# Substitutions in a minibinder against interleukin-18

Target, interleukin-18: MAAMSEDSCVNFKEMMFIDNTLYFIPEENGDLESDNFGRLHCTTAVIRNINDQVLFVDKRQPVFEDMTDIDQSASEPQTRLIIYMYKDSEVRGLAVTLSVKDSKMSTLSCKNKIISFEEMDPPENIDDIQSDLIFFQKRVPGHNKMEFESSLYEGHFLACQKEDDAFKLILKKKDENGDKSVMFTLTNLHQS

Starting binder: SFFEFAEDFTVLIEFPDGSEALFTVEDMEIEEEYDEDNGIYIFDIELRLVNADDERYIFDAFALVQEEGDRLEPLYIQGFLQRVDN

Folding the sequences together gives this model.
């Protein structure tokens, strides 16, 4: 008899395919020797909101703009988001930082619940950092869309909000009724 | 692809509390990318699952798997299992 867990988010240590069965084996409880809170991998992507507007970082305040594919490519590196991925013990999603690199590296910060890109390198590990820089990336169930929850401000997510004739990237408390303002599409540039 | 020979396979998910769930697969979407520079496979997995009681689930998983010679070593695997009402 096995108890079924609905709506469970689990970190697995193993994925195996044996005799026509795909196994997912969880990380052991009480594993105190995990020292792998460091950087796992880096990808680059274009980020779009639900209206297919492209995240554009030219100044400290990131905004979403209507762009054709040609406009998006011509606006690199300001539309090329570098996403660093980190191993952690949390089951709140994949720990990430988001950066752009023009001549210098700028990293997305939510300090004091204010979204801005700050001129700094992303951290090499997260074991000592409760951070304005770390977000938990999680797929919206049943969709090919991503959400980004602040690691520091629980329940607060990256969102697109119209302010003063601009569509800004902000941090907001998520509305539980299918809040589409916190949903984004990532187009991986490293694949093409 | 790791999965091209297993169109009609079963899935066993073990949970941290020691319980297990066994499913058959009704539908799958698996995206596989390979980072040649780092030798890392990136898997984005979505499975539509059904258990023996005809209860249906969606299982979304993200995996980073490092290729080391003849071996594949998982670096990170997170999955989310959600029941789907008819």
């Amino acid at each position: 008899m096995a108890a079924m867990s609905e709506d469970s988010c689990v970190n697995f240590k193993e994925m195996m395919f044996i005799d026509n069965t795909l196994y997912f084996i969880p990380e052991e409880n009480g594993d105190l020797e995990s020292d792998n809170f460091g950087r796992l991998h880096c990808t680059t992507a274009v980020i779009r909101n639900i209206n297919d507007q492209v995240l554009f970082v030219d100044k400290r305040q990131p905004v979403f703009e209507d762009m054709t594919d040609i406009d998006q490519s011509a606006s690199e590196p300001q539309t090329r988001l570098i996403i660093y991925m980190y191993k952690d013990s949390e089951v709140r999603g994949l720990a990430v930082t988001l950066s752009v690199k023009d001549s210098k590296m700028s990293t997305l910060s939510c300090k004091n619940k204010i979204i801005s890109f700050e001129e700094m390198d992303p951290p090499e590990n997260i074991d000592d950092i409760q951070s304005d820089l770390i977000f938990f990336q999680k797929r919206v169930p049943g969709h090919n869309k991503m959400e980004f929850e602040s690691s520091l401000y629980e329940g607060h997510f990256l969102a697109c909000q119209k302010e003063d004739d601009a569509f800004k990237l902000i941090l907001k408390k998520k509305d539980e009724n299918g809040d589409k303002s916190v949903m984004f599409t990532l187009t991986n540039l490293h694949q093409s | 692809s790791f999965f091209e020979f297993a169109e009609d396979f079963t899935v066993l998910i073990e949970f941290p509390d020691g319980s297990e769930a066994l499913f058959t697969v009704e539908d799958m979407e698996i995206e596989e990318e390979y980072d040649e520079d780092n030798g890392i496979y990136i898997f984005d997995i979505e499975l539509r699952l059904v258990n023996a009681d005809d209860e249906r689930y969606i299982f979304d998983a993200f995996a980073l798997v490092q290729e080391e010679g003849d071996r594949l070593e998982p670096l990170y695997i997170q999955g989310f299992l959600q029941r789907v009402d008819n």

None of these binders has been made or tested; all structures and binding effects are computed predictions.

## Y76V and G79H

Q: Should I expect Y76V and G79H to boost predicted binding?

A: No, expect a large decline, so the starting binder remains the working design. In the binder's fifth strand, Tyr76 rests against target Leu40 and Leu94, while Gly79 pairs its backbone with target Val10. The mutant cannot be placed reliably. Valine may reach too little, or histidine may crowd the strand pairing.

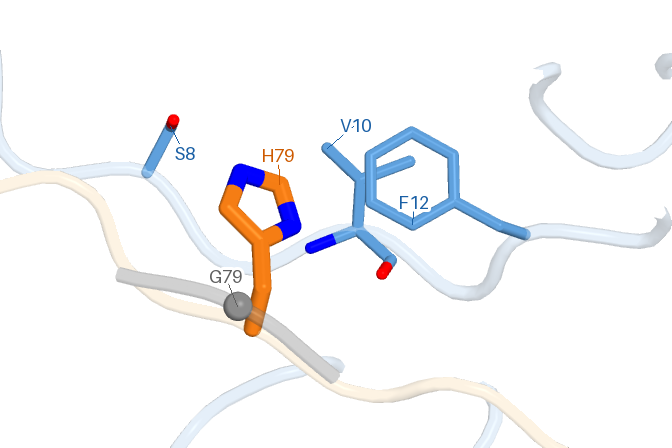
G79H near target Ser8, Val10 and Phe12, with the old side chain gray, the new one orange and target residues blue. In every panel, a dashed line is a polar contact in that particular model; the text goes by what most predictions agree on, which may be fewer bonds.

## Y57F, F80R and Q82T

Q: Would the Y57F, F80R, Q82T mutant outcompete the working design for the target?

A: Yes, by a wide predicted margin, and it becomes the working design. In the fifth strand, Arg80 keeps the phenylalanine's contacts with target Asp7 and Cys9, though it nears the like-charged Lys138. Thr82 still touches target Pro141 and adds a hydrogen bond to Asp7. Phe57, in the fourth strand, lets go of target Met4. Polar partners may suit the acidic Asp7, but no substitution earns the credit alone.

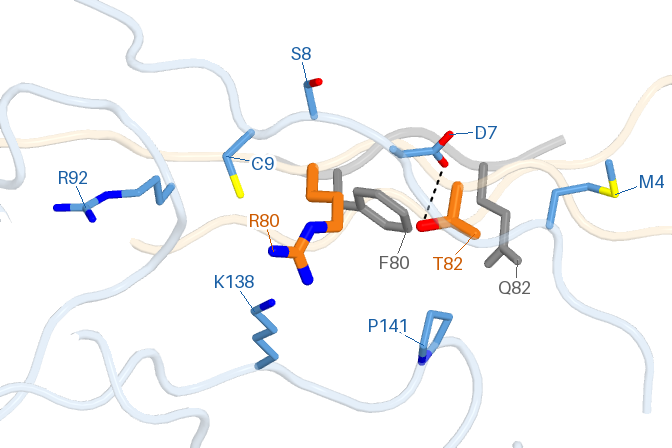
F80R and Q82T near target Asp7, Cys9, Lys138 and Pro141.

## F9L, E14K and R80E

Q: If we make F9L, E14K and R80E, do we lose affinity?

A: Yes, predicted affinity falls. Binder loop residue Phe9 touches target Phe17, Asn20 and Leu22; the smaller leucine reaches only Phe17. Lys14 preserves the first strand's pairing with target Phe24. Glu80 gains a salt bridge to target Lys138 but sits beside the negative Asp7, which may offset that gain.

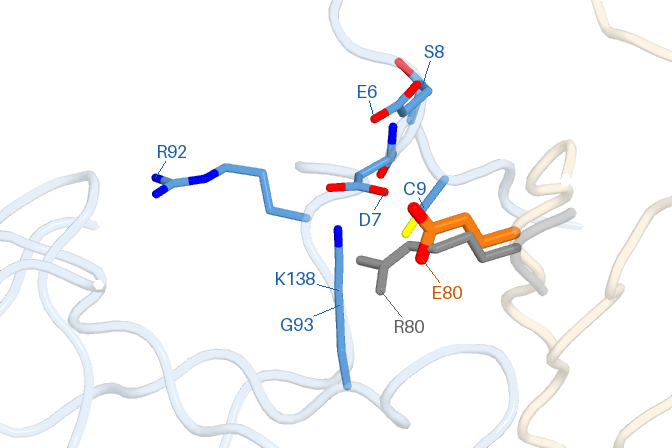
R80E near target Asp7, Ser8, Cys9 and Lys138.

## L12F, L64A and P74D

Q: Could you tell me whether L12F, L64A and P74D improve affinity?

A: No, modelled affinity drops. Phe12 keeps the leucine's contacts with target Leu22, Tyr23 and Phe24, and position 74 only grazes the target either way. Shortening fourth-strand Leu64 gives up target Leu40 and His41, and binder Asp35 and Ile42 lose His41 too. That thinner packing is the likeliest cause.

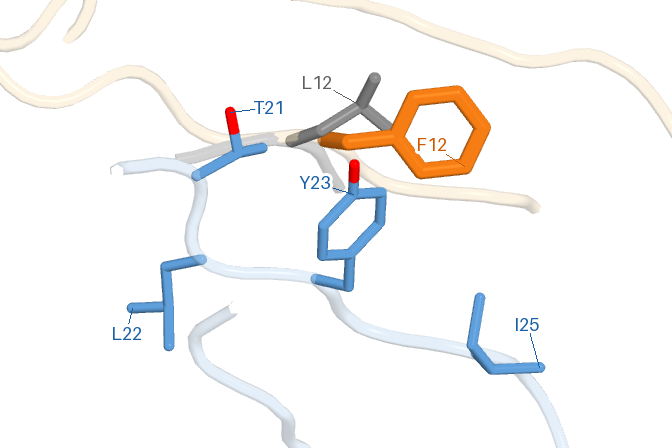
L12F near target Thr21, Leu22 and Tyr23.

## F3L and R80Y

Q: Should I expect F3L and R80Y to boost predicted binding?

A: No, expect a decline. In the binder's opening loop, leucine loses Phe3's contact with target Met15. Tyr80 hydrogen-bonds to target Asp7 and reaches Ser8 and Pro141, but these additions do not rescue the mutant. Losing the ring at 3 or the charge at 80 may matter more.

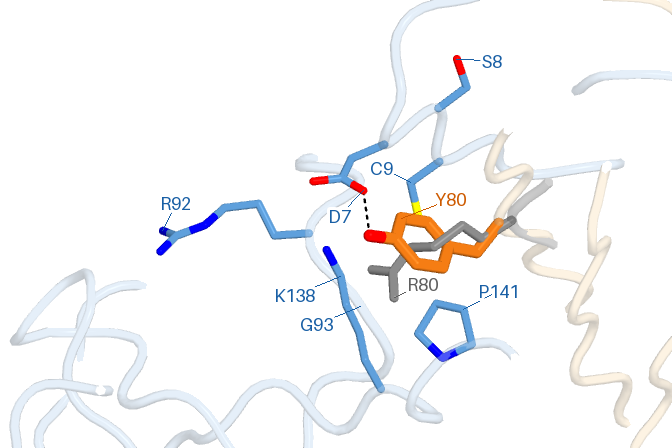
R80Y near target Asp7, Ser8, Cys9 and Pro141.

## F9Y, E14N, L64N and P74A

Q: Would the F9Y, E14N, L64N, P74A mutant outcompete the working design?

A: No, it is predicted to lose heavily, and its binding position is uncertain. The substitutions add polar groups where binder Phe9 meets target Phe17 and Leu22, and where Leu64 meets target Leu40, plausibly spoiling oily contacts. The parts played by strand-pairing position 14 and peripheral position 74 are unclear.

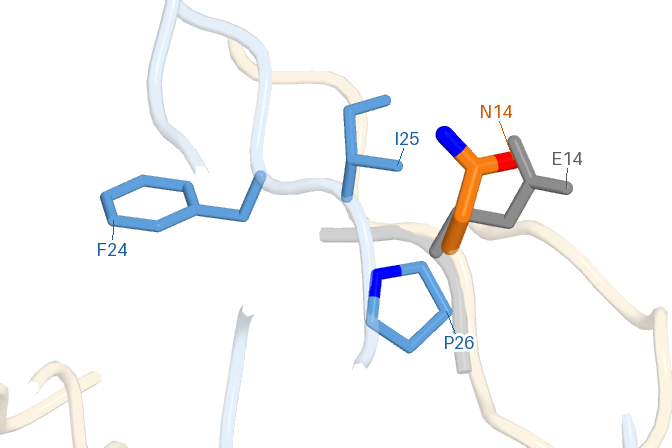
E14N near target Phe24, Ile25 and Pro26.

## V11Q and Y76M

Q: If we make V11Q and Y76M, do we lose affinity?

A: Yes, predicted affinity falls sharply. First-strand Gln11 still touches target Phe24, but brings a polar amide to a ring that valine suits well. Met76 keeps target Leu40 while losing the tyrosine's contacts with Asn11 and Lys87, suggesting that a broad ring covers this patch better.

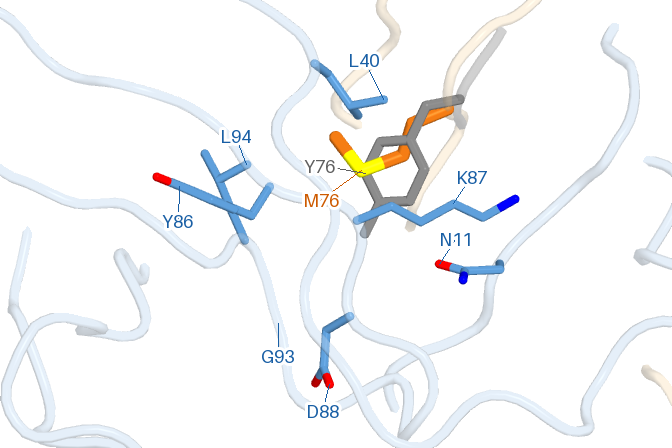
Y76M near target Asn11, Leu40 and Lys87.

## F5M, P16M, D44K and V84W

Q: Could you tell me whether F5M, P16M, D44K and V84W improve affinity?

A: No, computed affinity drops. In the binder's loops, Met5 loses target Phe17, and Met16 keeps target Pro26 but loses Val10. Third-strand Lys44 replaces a salt bridge to target Arg139 with a glancing contact between like charges. Trp84 newly reaches target Pro141 and Gly142, apparently without making up the difference.

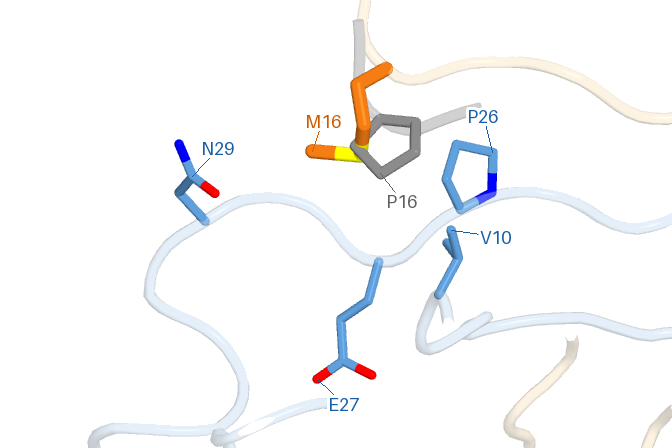
P16M near target Val10 and Pro26.

## A63I and Y76F

Q: Should I expect A63I and Y76F to boost predicted binding?

A: Yes, a boost is likely, and both enter the working design. Fourth-strand Ala63 only brushes target Met15, whereas the larger isoleucine settles against it. Phe76 keeps target Leu40 and Lys87 and trades Asn11 for Leu94. Better hydrophobic packing may explain the gain, which comes despite binder Asp60 losing its salt bridge to target Arg139.

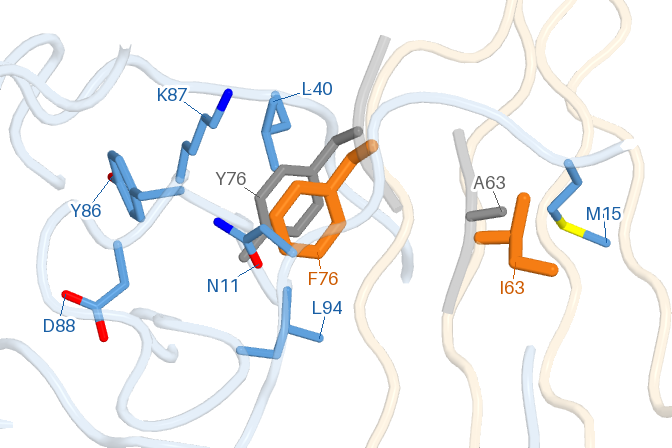
A63I and Y76F near target Met15, Leu40, Lys87 and Leu94.

## I58K, F59I and F62M

Q: Would the I58K, F59I, F62M mutant outcompete the working design?

A: No, it is predicted to fall far behind, with no dependable placement. In the working design's fourth strand, Ile58 lies against target Pro141, Phe59 against Phe12 and Phe24, and Phe62 against Met85 and Leu94. Removing two rings and adding a charge probably disrupts this hydrophobic face.

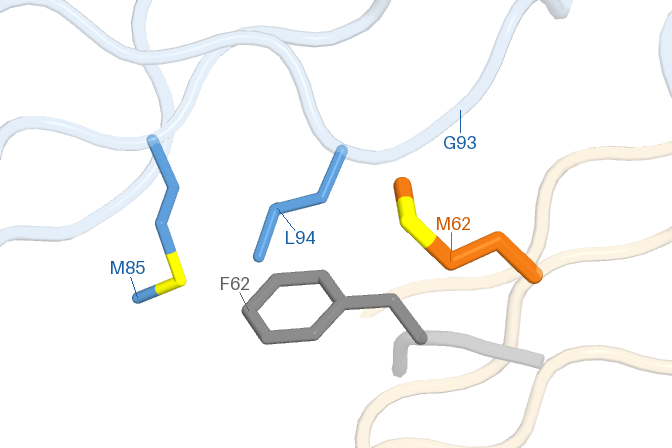
F62M near target Met85, Gly93 and Leu94.

## P16A, I58M, L64W and R83K

Q: If we make P16A, I58M, L64W and R83K, do we lose affinity?

A: Yes, predicted affinity falls steeply, and the modelled complex is unreliable. Beforehand, binder Pro16 touches target Val10 and Pro26, Ile58 touches Pro141, Leu64 touches Leu40, and Arg83 touches Glu6. Tryptophan may be too bulky at 64, or alanine may loosen the loop at 16.

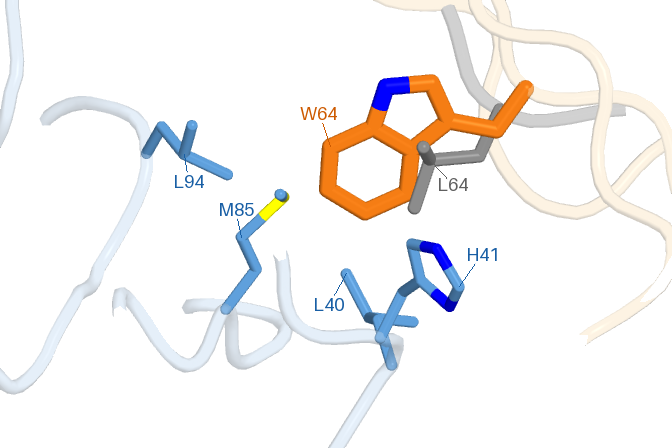
L64W, with the mutant laid onto the earlier design's pose, near target Leu40, His41, Met85 and Leu94.

## L12G, D35N, P74K and I77P

Q: Could you tell me whether L12G, D35N, P74K and I77P improve affinity?

A: No, predicted affinity drops greatly, and no convincing complex emerges. Binder Leu12 pairs its backbone with target Leu22 and Phe24, and Ile77 with target Phe12. Glycine favors strands poorly and proline lacks a backbone NH, so both pairings may suffer. Any effect of Asn35, at the contact with target His41, or of peripheral Lys74 cannot be separated out.

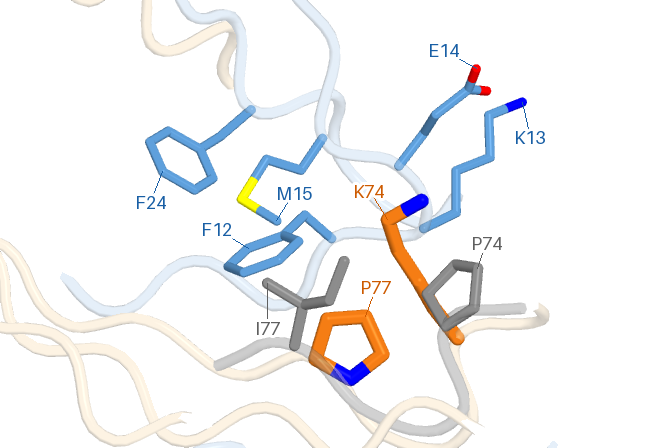
I77P and P74K near target Phe12, Lys13, Glu14 and Met15.

## L12F, S19R, E33T and A61V

Q: Should I expect L12F, S19R, E33T and A61V to boost predicted binding?

A: Yes, a boost is likely, and all four join the working design. In the second strand, Arg19 newly reaches target Ala2 and Met4, while Thr33 gives up a hydrogen bond to target Asn188. Fourth-strand Val61 adds hydrophobic contact with target Phe24. Binder Asp60 and Arg80 form salt bridges to target Arg139 and Asp7, respectively. Phe12 keeps the leucine's contacts and also appears in an earlier losing mutant, so its own contribution is unclear.

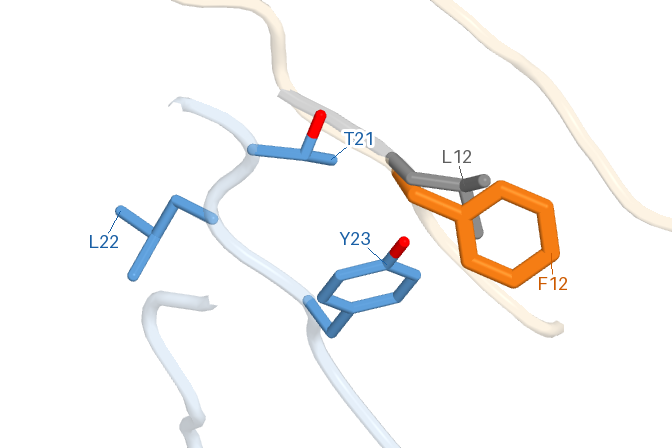
L12F near target Thr21, Leu22 and Tyr23.

## T10S and D44E

Q: Would the T10S, D44E mutant outcompete the working design?

A: Plausibly not; the predictions look evenly matched, so neither substitution is kept. First-strand Ser10 preserves backbone pairing with target Asn20 and Leu22 but loses threonine's hydrogen bond to Thr21. Glu44 loses the salt bridge to target Arg139. Neither bond seems essential, perhaps because binder Asp60 also serves Arg139.

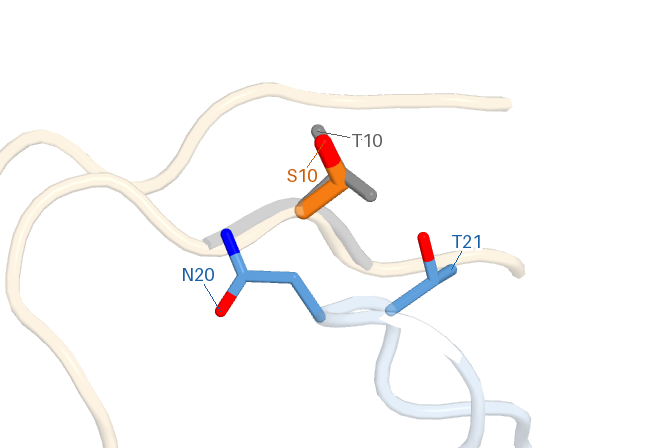
T10S near target Asn20 and Thr21.

## E14D, D17S and I40L

Q: If we make E14D, D17S and I40L, do we lose affinity?

A: Yes, predicted affinity falls substantially. Yet binder Asp14 still meets target Phe24 and Pro26, third-strand Leu40 still touches target His41, and loop position 17 has no lasting contact before or after. The contacts do not explain a loss this large.

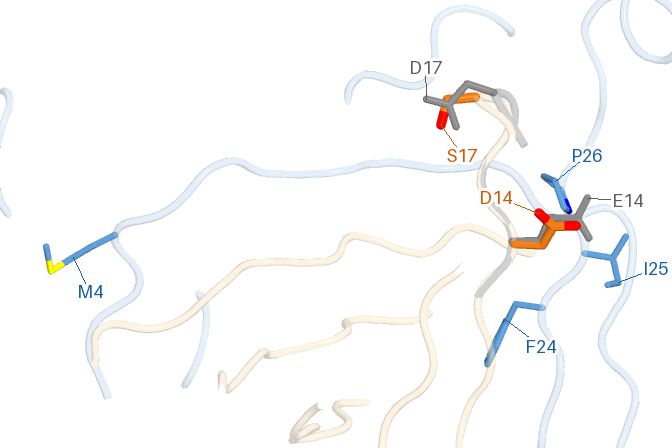
E14D and D17S near target Met4, Phe24 and Pro26.

## I77L and R80F

Q: Could you tell me whether I77L and R80F improve affinity?

A: No, modelled affinity drops. Leu77 retains the isoleucine's contacts with target Phe12, Glu14 and Met15. Phe80 still touches target Asp7, but cannot form arginine's salt bridge to it or its hydrogen bond to the target's Arg92 backbone. Those polar losses are the likelier cause.

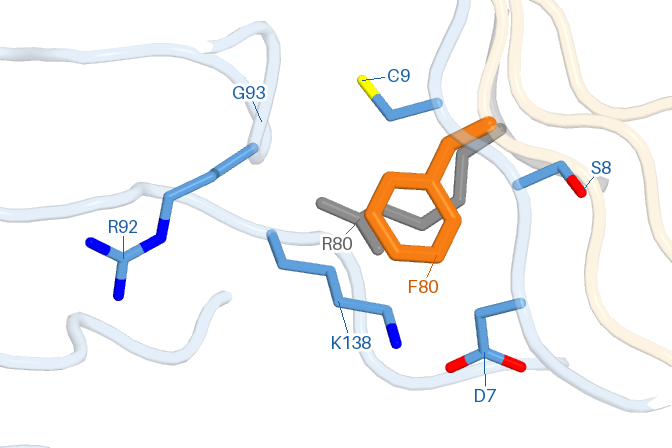
R80F near target Asp7, Cys9, Arg92 and Lys138.

## What interleukin-18 wants from a binder

The best design carries Y57F, F80R, Q82T, A63I, Y76F, L12F, S19R, E33T and A61V. Its modelled interface is confident, and it is predicted to bind far better than the starting binder.

Final binder: SFFEFAEDFTVFIEFPDGREALFTVEDMEIEETYDEDNGIYIFDIELRLVNADDERFIFDVFILVQEEGDRLEPLFIQGRLTRVDN

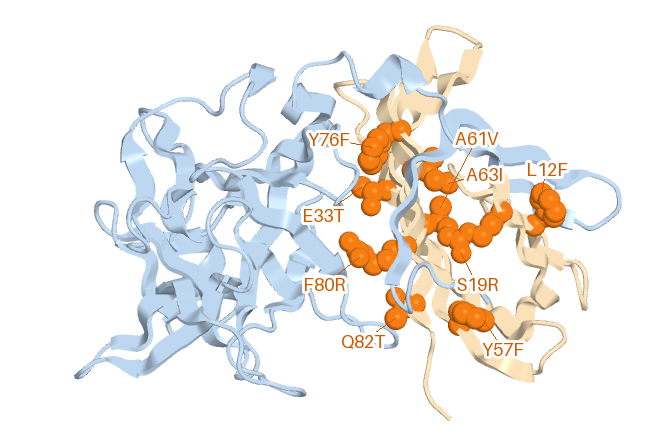
The final complex, with the target pale blue, the binder pale orange and side chains that differ from the start as orange spheres.

Because substitutions come in groups, preferences at single positions are inferences. The predictions favor two paired strands: binder positions 10, 12 and 14 along target Asn20, Leu22 and Phe24, and positions 77, 79, 81 and 83 along target Phe12, Val10, Ser8 and Glu6.

Around them, the predictions favor hydrophobic side chains. Binder Phe9 covers target Phe17 and Leu22; Val11, Phe59 and Val61 meet target Phe24; Ile63 meets target Met15; and Phe62, Leu64 and Phe76 share the target's Leu40, Met85 and Leu94 patch. Charged partners seem to help too, with binder Arg80 facing target Asp7 and acidic residues at 44, 46 and 60 facing target Arg139.

The predictions argue against polar groups at these hydrophobic contacts, losing the rings at 9, 59, 62 or 76, resizing Leu64, reversing the charge at 44 or 80, and putting new glycines or prolines in the paired strands.